# A nanobody against an Erwiniaceae DUF6979 protein

A lysine near the start of the target chain puts a positive charge on a surface built from helices and neighbouring loops. The target is a DUF6979 family protein from Erwiniaceae, possibly a single domain of it, and the binder is a 112-residue nanobody. All structures and binding outcomes here come from computation, not experiment.

Target sequence: MHKYSKAALITVEACASNLHLNLDDEWDKAIKTLGVSDKSCPKLAFKGLCSEGMVKGINPDRCLFKRESKNKNYAVKAANLLLTGHEADAKTLWGNVIHEKKAHNGQMFIVINLYNAGLLQKSNKSAE

Starting nanobody: EVQLVESGGGLVQAGGSLRLSCVASGITPSHVSLAWYRQPPGNERDWVATILASMRYYADSVKGRFTVSRDNAKNTLYLQMNSLEPEDTATYYCWDALEYIWGQGTLVTVSS

Structure prediction before any mutation:
């Protein structure tokens, strides 16, 4: 089990239950509860998906993180692959989205676990 | 120790209804993210439904026919299945996304 994937699920549950909660604050609470350090790769992958409206129950307007990042781009590409029926493990999915020599650092576990929980959706940001 | 036990499966005629239960132990009820999956004979497991706090999400193939609910006092997840079709025949599993734990499954057979 990947503890950062647990943090993402805890954060989504909290924020979907109470529209006034801050996404960043709930992430920070979740990683503290799980006893893990604040790693940027899984965090930016998660927040990137949220900012694109790809996580059910999370309105992208609640996401203050709006800038481009490589980790956001990896997560979005991986999410779209899963949503179009390209089921794969983390290693295979990472190989499909990485275009440079870089080690996987938990980004795909976020994407895969949200997908398996039925919580990924197509980006709804462009519908506005 | 987290354990999930499904029950309520059986044989039902097409058009009928069935209610599945998943009893969870060792889980704090307020933080459980539970899902239903199903595995048709000879096929892979497919996602069916997820309950997340007050929100409920369904696969397109079951929308309007299946309803997921939760009783936190009993630490139980339910799947109400209506208007059943032969294509719904599968072993149904509940799944805990936080603990990555599967139940043993309960078989549902829908006959013509």
């Amino acid at each position: 089990m990947h503890k950062y994937s647990k943090a993402a699920l805890i954060t989504v549950e909290a924020c979907a239950s109470n529209l006034h909660l801050n996404l960043d604050d709930e992430w920070d609470k979740a990683i503290k509860t799980l006893g893990v350090s604040d790693k940027s790769c899984p965090k930016l992958a998660f927040k990137g998906l949220c900012s694109e409206g790809m996580v059910k129950g999370i309105n992208p307007d609640r996401c203050l993180f709006k800038r481009e990042s490589k980790n956001k781009n990896y997560a979005v590409k991986a999410a779209n692959l899963l949503l179009t029926g390209h089921e794969a493990d983390a290693k295979t999915l990472w190989g499909n989205v990485i275009h440079e020599k870089k080690a996987h650092n938990g980004q795909m576990f976020i994407v895969i676990n949200l997908y398996n929980a039925g919580l990924l959706q197509k980006s709804n940001k462009s519908a506005e | 120790e987290v354990q999930l036990v499904e029950s309520g499966g059986g044989l039902v005629q097409a058009g009928g209804s069935l209610r599945l239960s998943c009893v969870a132990s060792g889980i704090t009820p307020s933080h459980v993210s539970l899902a239903w999956y199903r595995q048709p004979p000879g096929n892979e497991r497919d996602w069916v439904a997820t309950i997340l706090a007050s929100m409920r999400y369904y696969a397109d193939s079951v929308k309007g026919r299946f309803t997921v609910s939760r009783d936190n006092a009993k630490n139980t997840l339910y799947l109400q299945m209506n208007s059943l079709e032969p294509e719904d025949t599968a072993t149904y599993y509940c799944w805990d996304a936080l603990e990555y734990i599967w139940g043993q499954g309960t078989l549902v057979t829908v006959s013509s």

Numbering runs sequentially along each chain rather than following an antibody scheme. Each trial makes one swap in the incumbent, the best binder so far.

## Phenylalanine in place of Leu52

With phenylalanine in place of Leu52, the binder likely ranks below the incumbent. This CDR2 leucine packs against the target's Val12, Glu13 and Leu119. The ring keeps those partners, and binder Met55 gains contact with target Ala16, so the contacts alone do not explain the decline.

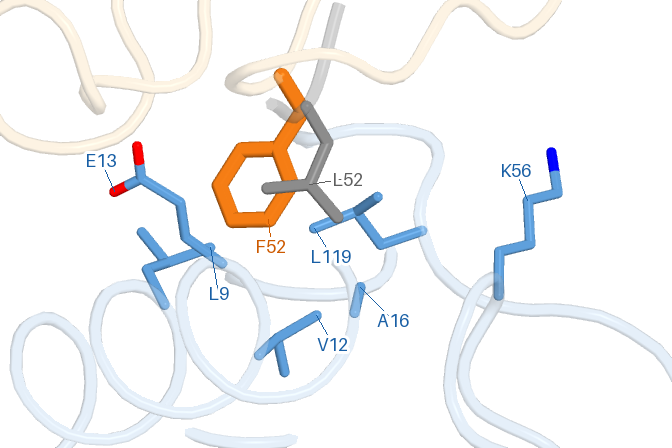
Phenylalanine (orange) in place of Leu52 (gray), with target residues including Val12, Glu13 and Leu119 in blue. Only one of the repeated predictions is pictured each time, with dashes for its possible hydrogen bonds; the text counts only contacts that most of the models share.

## Aspartate in place of Tyr57

Given aspartate in place of Tyr57, the binder is predicted to bind far less readily. The CDR2 tyrosine lies against target Lys56 and Leu119 and hydrogen-bonds to the backbone of Gly57. The variant has no reliable docking position, suggesting that a short acid cannot replace the ring's packing, even near a lysine.

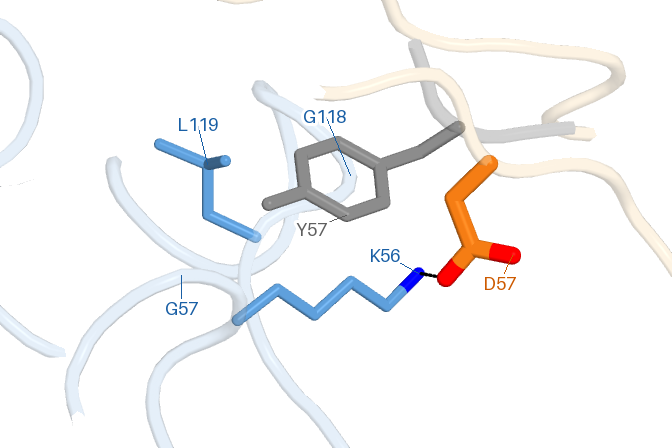
Aspartate in place of Tyr57, near target Lys56, Gly57 and Leu119.

## Asparagine in place of His31

The variant with asparagine in place of His31 brings no predicted gain or loss. Both side chains at this CDR1 position only graze target Glu13, so there seems to be little at stake in this pose.

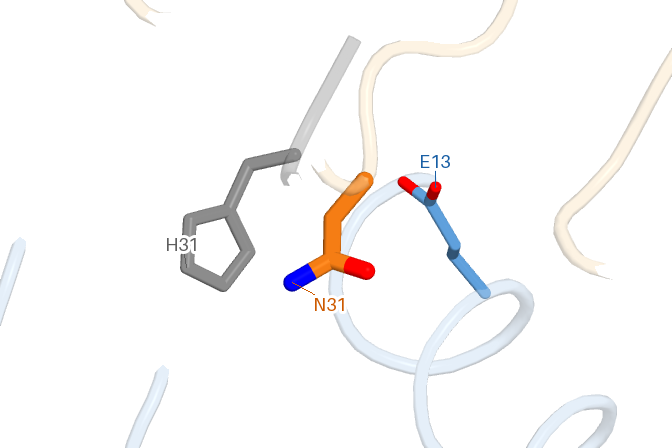
Asparagine in place of His31, beside target Glu13.

## Proline in place of Leu98

With proline in place of Leu98, the binder likely ranks far below the incumbent. The CDR3 leucine rests on target Lys6, whereas the variant cannot be placed with confidence. Proline has less reach and constrains the backbone, and either could disturb the loop's fit.

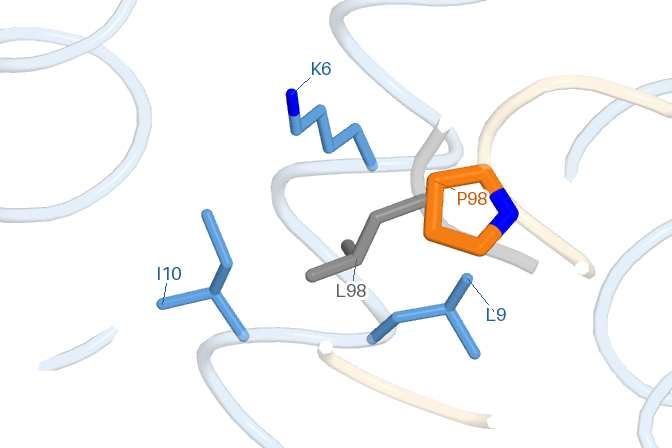
Proline in place of Leu98, near target Lys6, Leu9 and Ile10.

## Lysine in place of Tyr57

Carrying lysine in place of Tyr57, the binder is expected to bind much less readily. No dependable pose emerges. Repulsion from target Lys56 may contribute, but both charges fare badly here, which points to the missing ring as the shared cause.

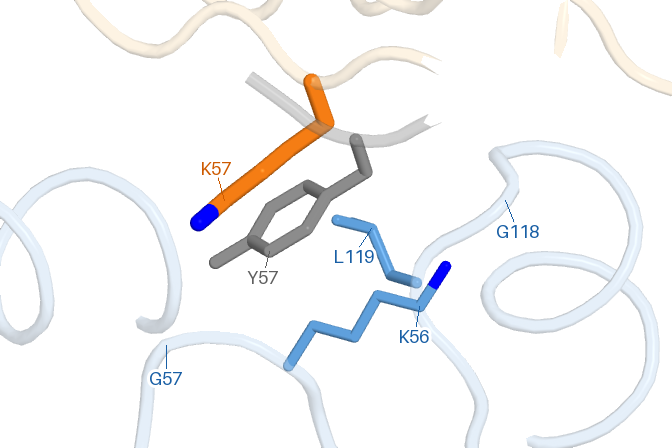
Lysine in place of Tyr57, near target Lys56, Gly57 and Leu119.

## Phenylalanine in place of Tyr57

The variant with phenylalanine in place of Tyr57 is predicted to bind about as before, and the incumbent stays. It loses the hydrogen bond to target Gly57 but still packs against Lys56 and Leu119. The ring evidently matters more than the hydroxyl.

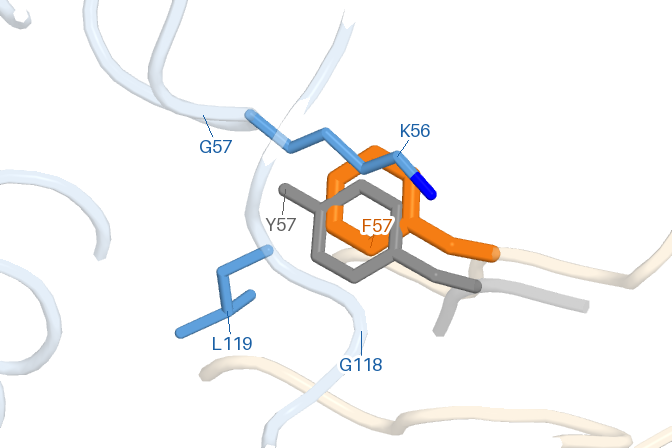
Phenylalanine in place of Tyr57, with target Lys56, Gly57 and Leu119.

## Threonine in place of Leu52

With threonine in place of Leu52, the binder likely falls far below the incumbent. Its placement becomes uncertain. Shorter and more polar than leucine, threonine probably covers the target's hydrophobic Val12 and Leu119 poorly.

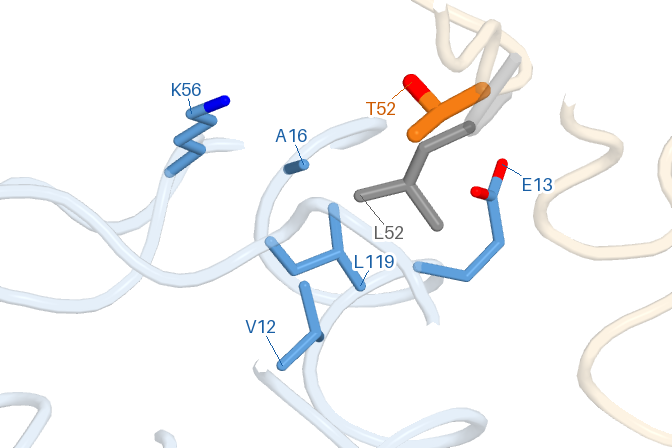
Threonine in place of Leu52, near target Val12, Glu13 and Leu119.

## Valine in place of Leu98

Given valine in place of Leu98, the binder is predicted to bind less readily. Valine still touches target Lys6 and adds Leu9, while framework Glu44 no longer sits near the like charge of target Glu87. These changes look helpful and leave the decline unexplained.

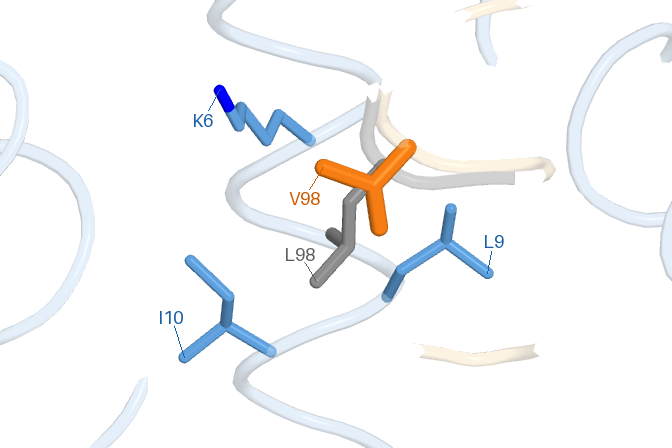
Valine in place of Leu98, with target Lys6, Leu9 and Ile10.

## Tryptophan in place of Leu52

The variant with tryptophan in place of Leu52 is dropped, as predicted binding is far worse. It finds no convincing pose, perhaps because the indole is too bulky for the space by target Val12 and Leu119. With larger and smaller replacements both losing, leucine's size and shape appear well matched to this spot.

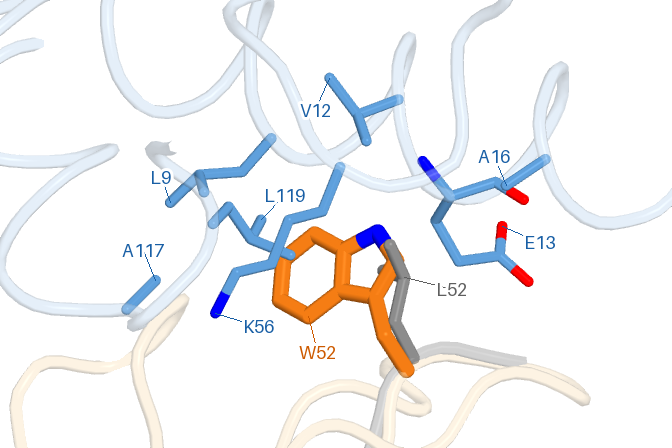
Tryptophan in place of Leu52, among target Val12, Glu13, Ala16 and Leu119.

## Serine in place of Glu99

With serine in place of Glu99, the binder likely ranks below the incumbent. The CDR3 glutamate forms a salt bridge with target Lys6. Serine, short and neutral, makes no lasting contact, so the lost charge pair is the probable cost.

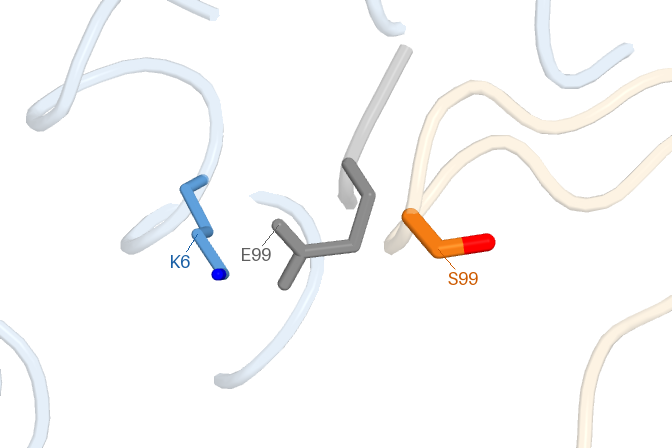
Serine in place of Glu99, near target Lys6.

## Tryptophan in place of Thr50

Carrying tryptophan in place of Thr50, the binder is expected to bind far less readily. This CDR2 threonine hydrogen-bonds to the backbone of target Ala117. The variant cannot be docked reliably, plausibly because it both removes the hydroxyl and crowds a close approach.

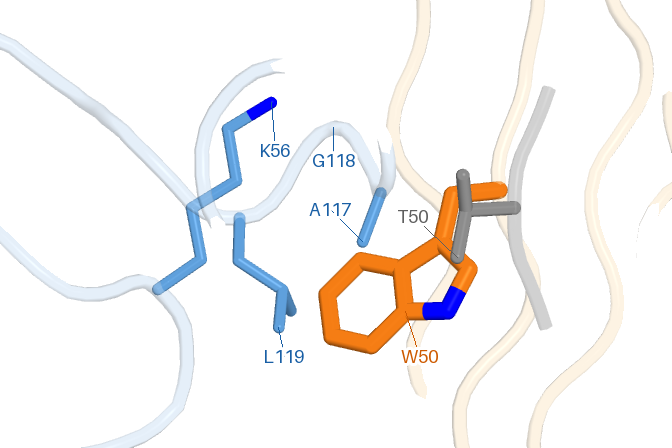
Tryptophan in place of Thr50, near target Ala117, Gly118 and Leu119.

## Serine in place of Trp95

The variant with serine in place of Trp95 is a keeper, with better predicted binding, and becomes the incumbent. The CDR3 tryptophan packs against target Asn116 and Ala117. Serine still touches Asn116 and also hydrogen-bonds to its backbone.

The pose shifts as well. Binder His31 meets target Lys6, binder Ala35 meets Ala117, and framework Tyr37 moves its hydrogen bond from the backbone of Asn116 to that of Tyr115. Binder Tyr57 leaves target Lys56, and binder Glu44 moves away from Glu87. Removing bulk may let the nanobody seat better, so the gain need not come from serine's bond alone.

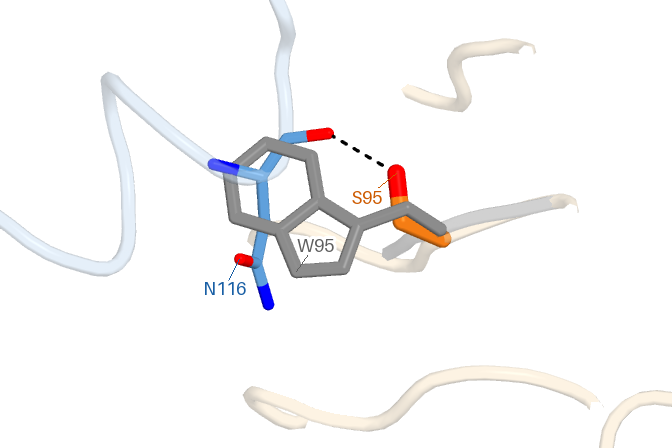
Serine in place of Trp95 at target Asn116, with the old binder laid onto the new pose.

## Isoleucine in place of Tyr100

With isoleucine in place of Tyr100, the binder likely ranks far below the new incumbent. This CDR3 tyrosine hydrogen-bonds to target Ser5 and packs against Ser5, Phe109, Ile112 and Asn113. Isoleucine reaches only Asn113. Binder Asp96 and Trp102 also lose hydrogen bonds to target Asn116, and binder Leu98 leaves Ser5, although binder Tyr57 regains Lys56. The tyrosine seems to steady the surrounding loop against the target.

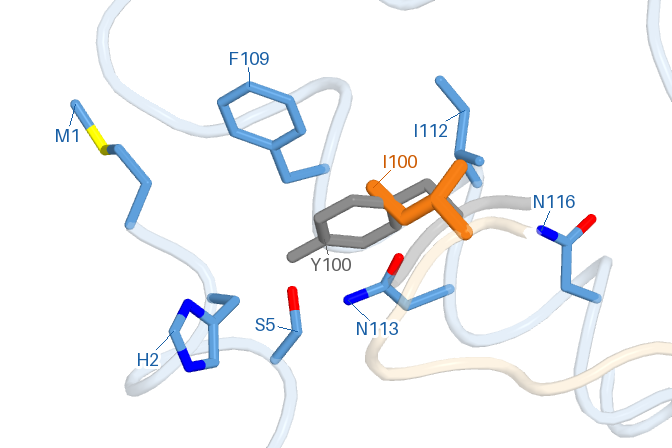
Isoleucine in place of Tyr100, with target Ser5, Phe109, Ile112, Asn113 and Asn116.

## Isoleucine in place of Ser33

Given isoleucine in place of Ser33, the binder is predicted to bind more readily and takes over as incumbent. The CDR1 serine only brushes target Leu9 and Ala117. Isoleucine packs against Leu9, Glu13 and Leu119, probably filling an underused hydrophobic space.

The pose shifts again. Binder His31 trades target Lys6 for a hydrogen bond to Glu13, and binder Tyr37 returns from Tyr115 to the Asn116 backbone. Binder Ala35 loses Ala117, and binder Glu44 is again near target Glu87.

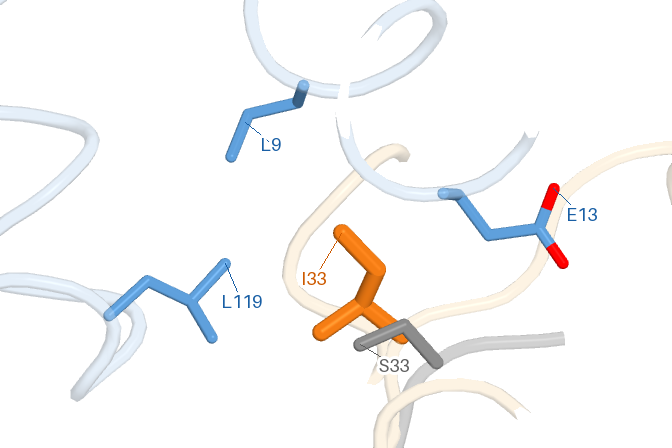
Isoleucine in place of Ser33 at target Leu9, Glu13 and Leu119, with the old binder laid onto the new pose.

## Asparagine in place of His31, with Ser95 and Ile33 present

The variant with asparagine in place of His31 is dropped for weaker predicted binding. Histidine now packs against target Ile10, Glu13 and Ala14 and hydrogen-bonds to Glu13, while asparagine keeps only the Glu13 packing. A swap that is neutral in the starting design carries a cost here, presumably because the new pose gives histidine work to do.

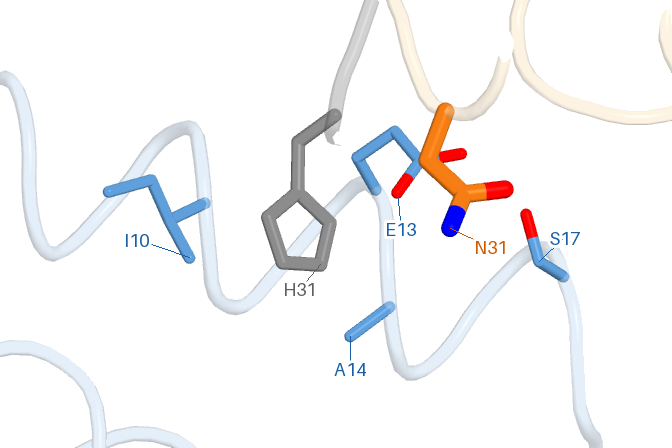
Asparagine in place of His31, with target Ile10, Glu13 and Ala14.

## Isoleucine in place of Thr50

With isoleucine in place of Thr50, the binder likely ranks far below the incumbent. The hydrogen bond to the target's Ala117 backbone gives way to packing against Leu119. Framework Trp47 gains target Lys56, but binder Leu98 loses Ile10, and the salt bridge from binder Glu99 to Lys6 breaks. As with tryptophan, a larger side chain without the hydroxyl appears to unsettle the interface.

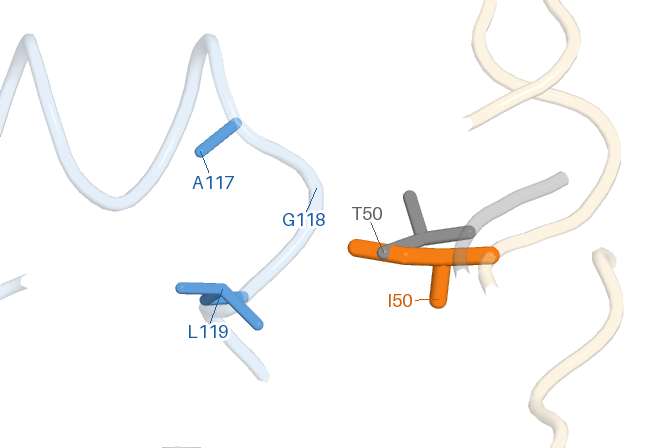
Isoleucine in place of Thr50, beside target Ala117, Gly118 and Leu119.

## Valine in place of Ala97

Carrying valine in place of Ala97, the binder is predicted to bind more readily and becomes the incumbent. The CDR3 alanine packs against target Ala117, whereas valine only skims Met1, Leu9 and Ala117. Binder Ile33 also loses target Leu119. These contacts do not account for the gain.

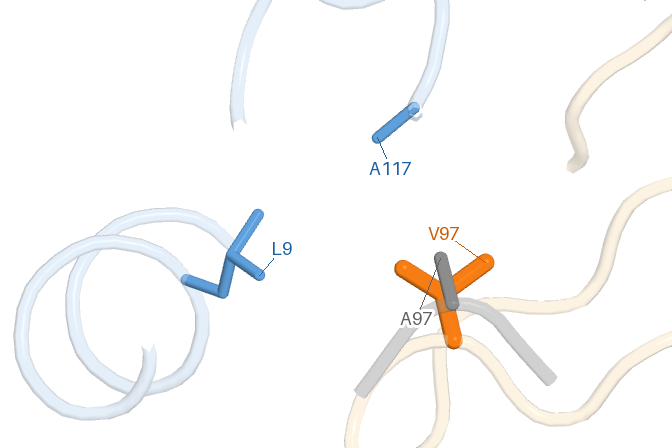
Valine in place of Ala97, near target Leu9 and Ala117.

## The resulting design

The overall best design carries isoleucine in place of Ser33, serine in place of Trp95 and valine in place of Ala97. It is predicted to bind far better than the start, with a confidently modelled interface.

Final nanobody: EVQLVESGGGLVQAGGSLRLSCVASGITPSHVILAWYRQPPGNERDWVATILASMRYYADSVKGRFTVSRDNAKNTLYLQMNSLEPEDTATYYCSDVLEYIWGQGTLVTVSS

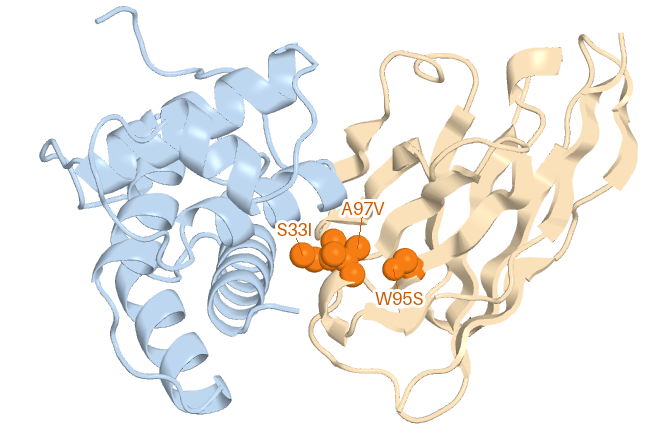
The whole final complex, with the target pale blue, the binder pale orange and the side chains that differ from the start as orange spheres.

## What the target wants

Along the target helix running through Lys6 and Glu13, the predictions favor aliphatic packing with well-placed polar partners. Binder Ile33 covers Leu9, Leu52 covers Val12 and nearby Leu119, and Leu98 ends up against Leu9 and Ile10. Binder Glu99 answers the charge of Lys6, and His31 bonds to Glu13 once the pose allows it.

Around target Asn116 and Ala117, they favor small side chains, namely serine at binder position 95 and threonine at 50, with Thr50 and Tyr37 bonding to the target backbone. Valine is preferred to alanine at 97, for unclear reasons. Binder position 57 needs an aromatic ring against target Lys56 and Leu119, with the hydroxyl optional. Binder Tyr100, which finishes against target Met1 and Asn113, is worth keeping.

The swaps to avoid, by these predictions, are charges at binder position 57, aromatics or threonine at 52, larger hydrophobic residues at 50, proline or valine at 98, and isoleucine at 100. Losing the acid at 99 is also unfavorable, as is losing His31 once it engages the target.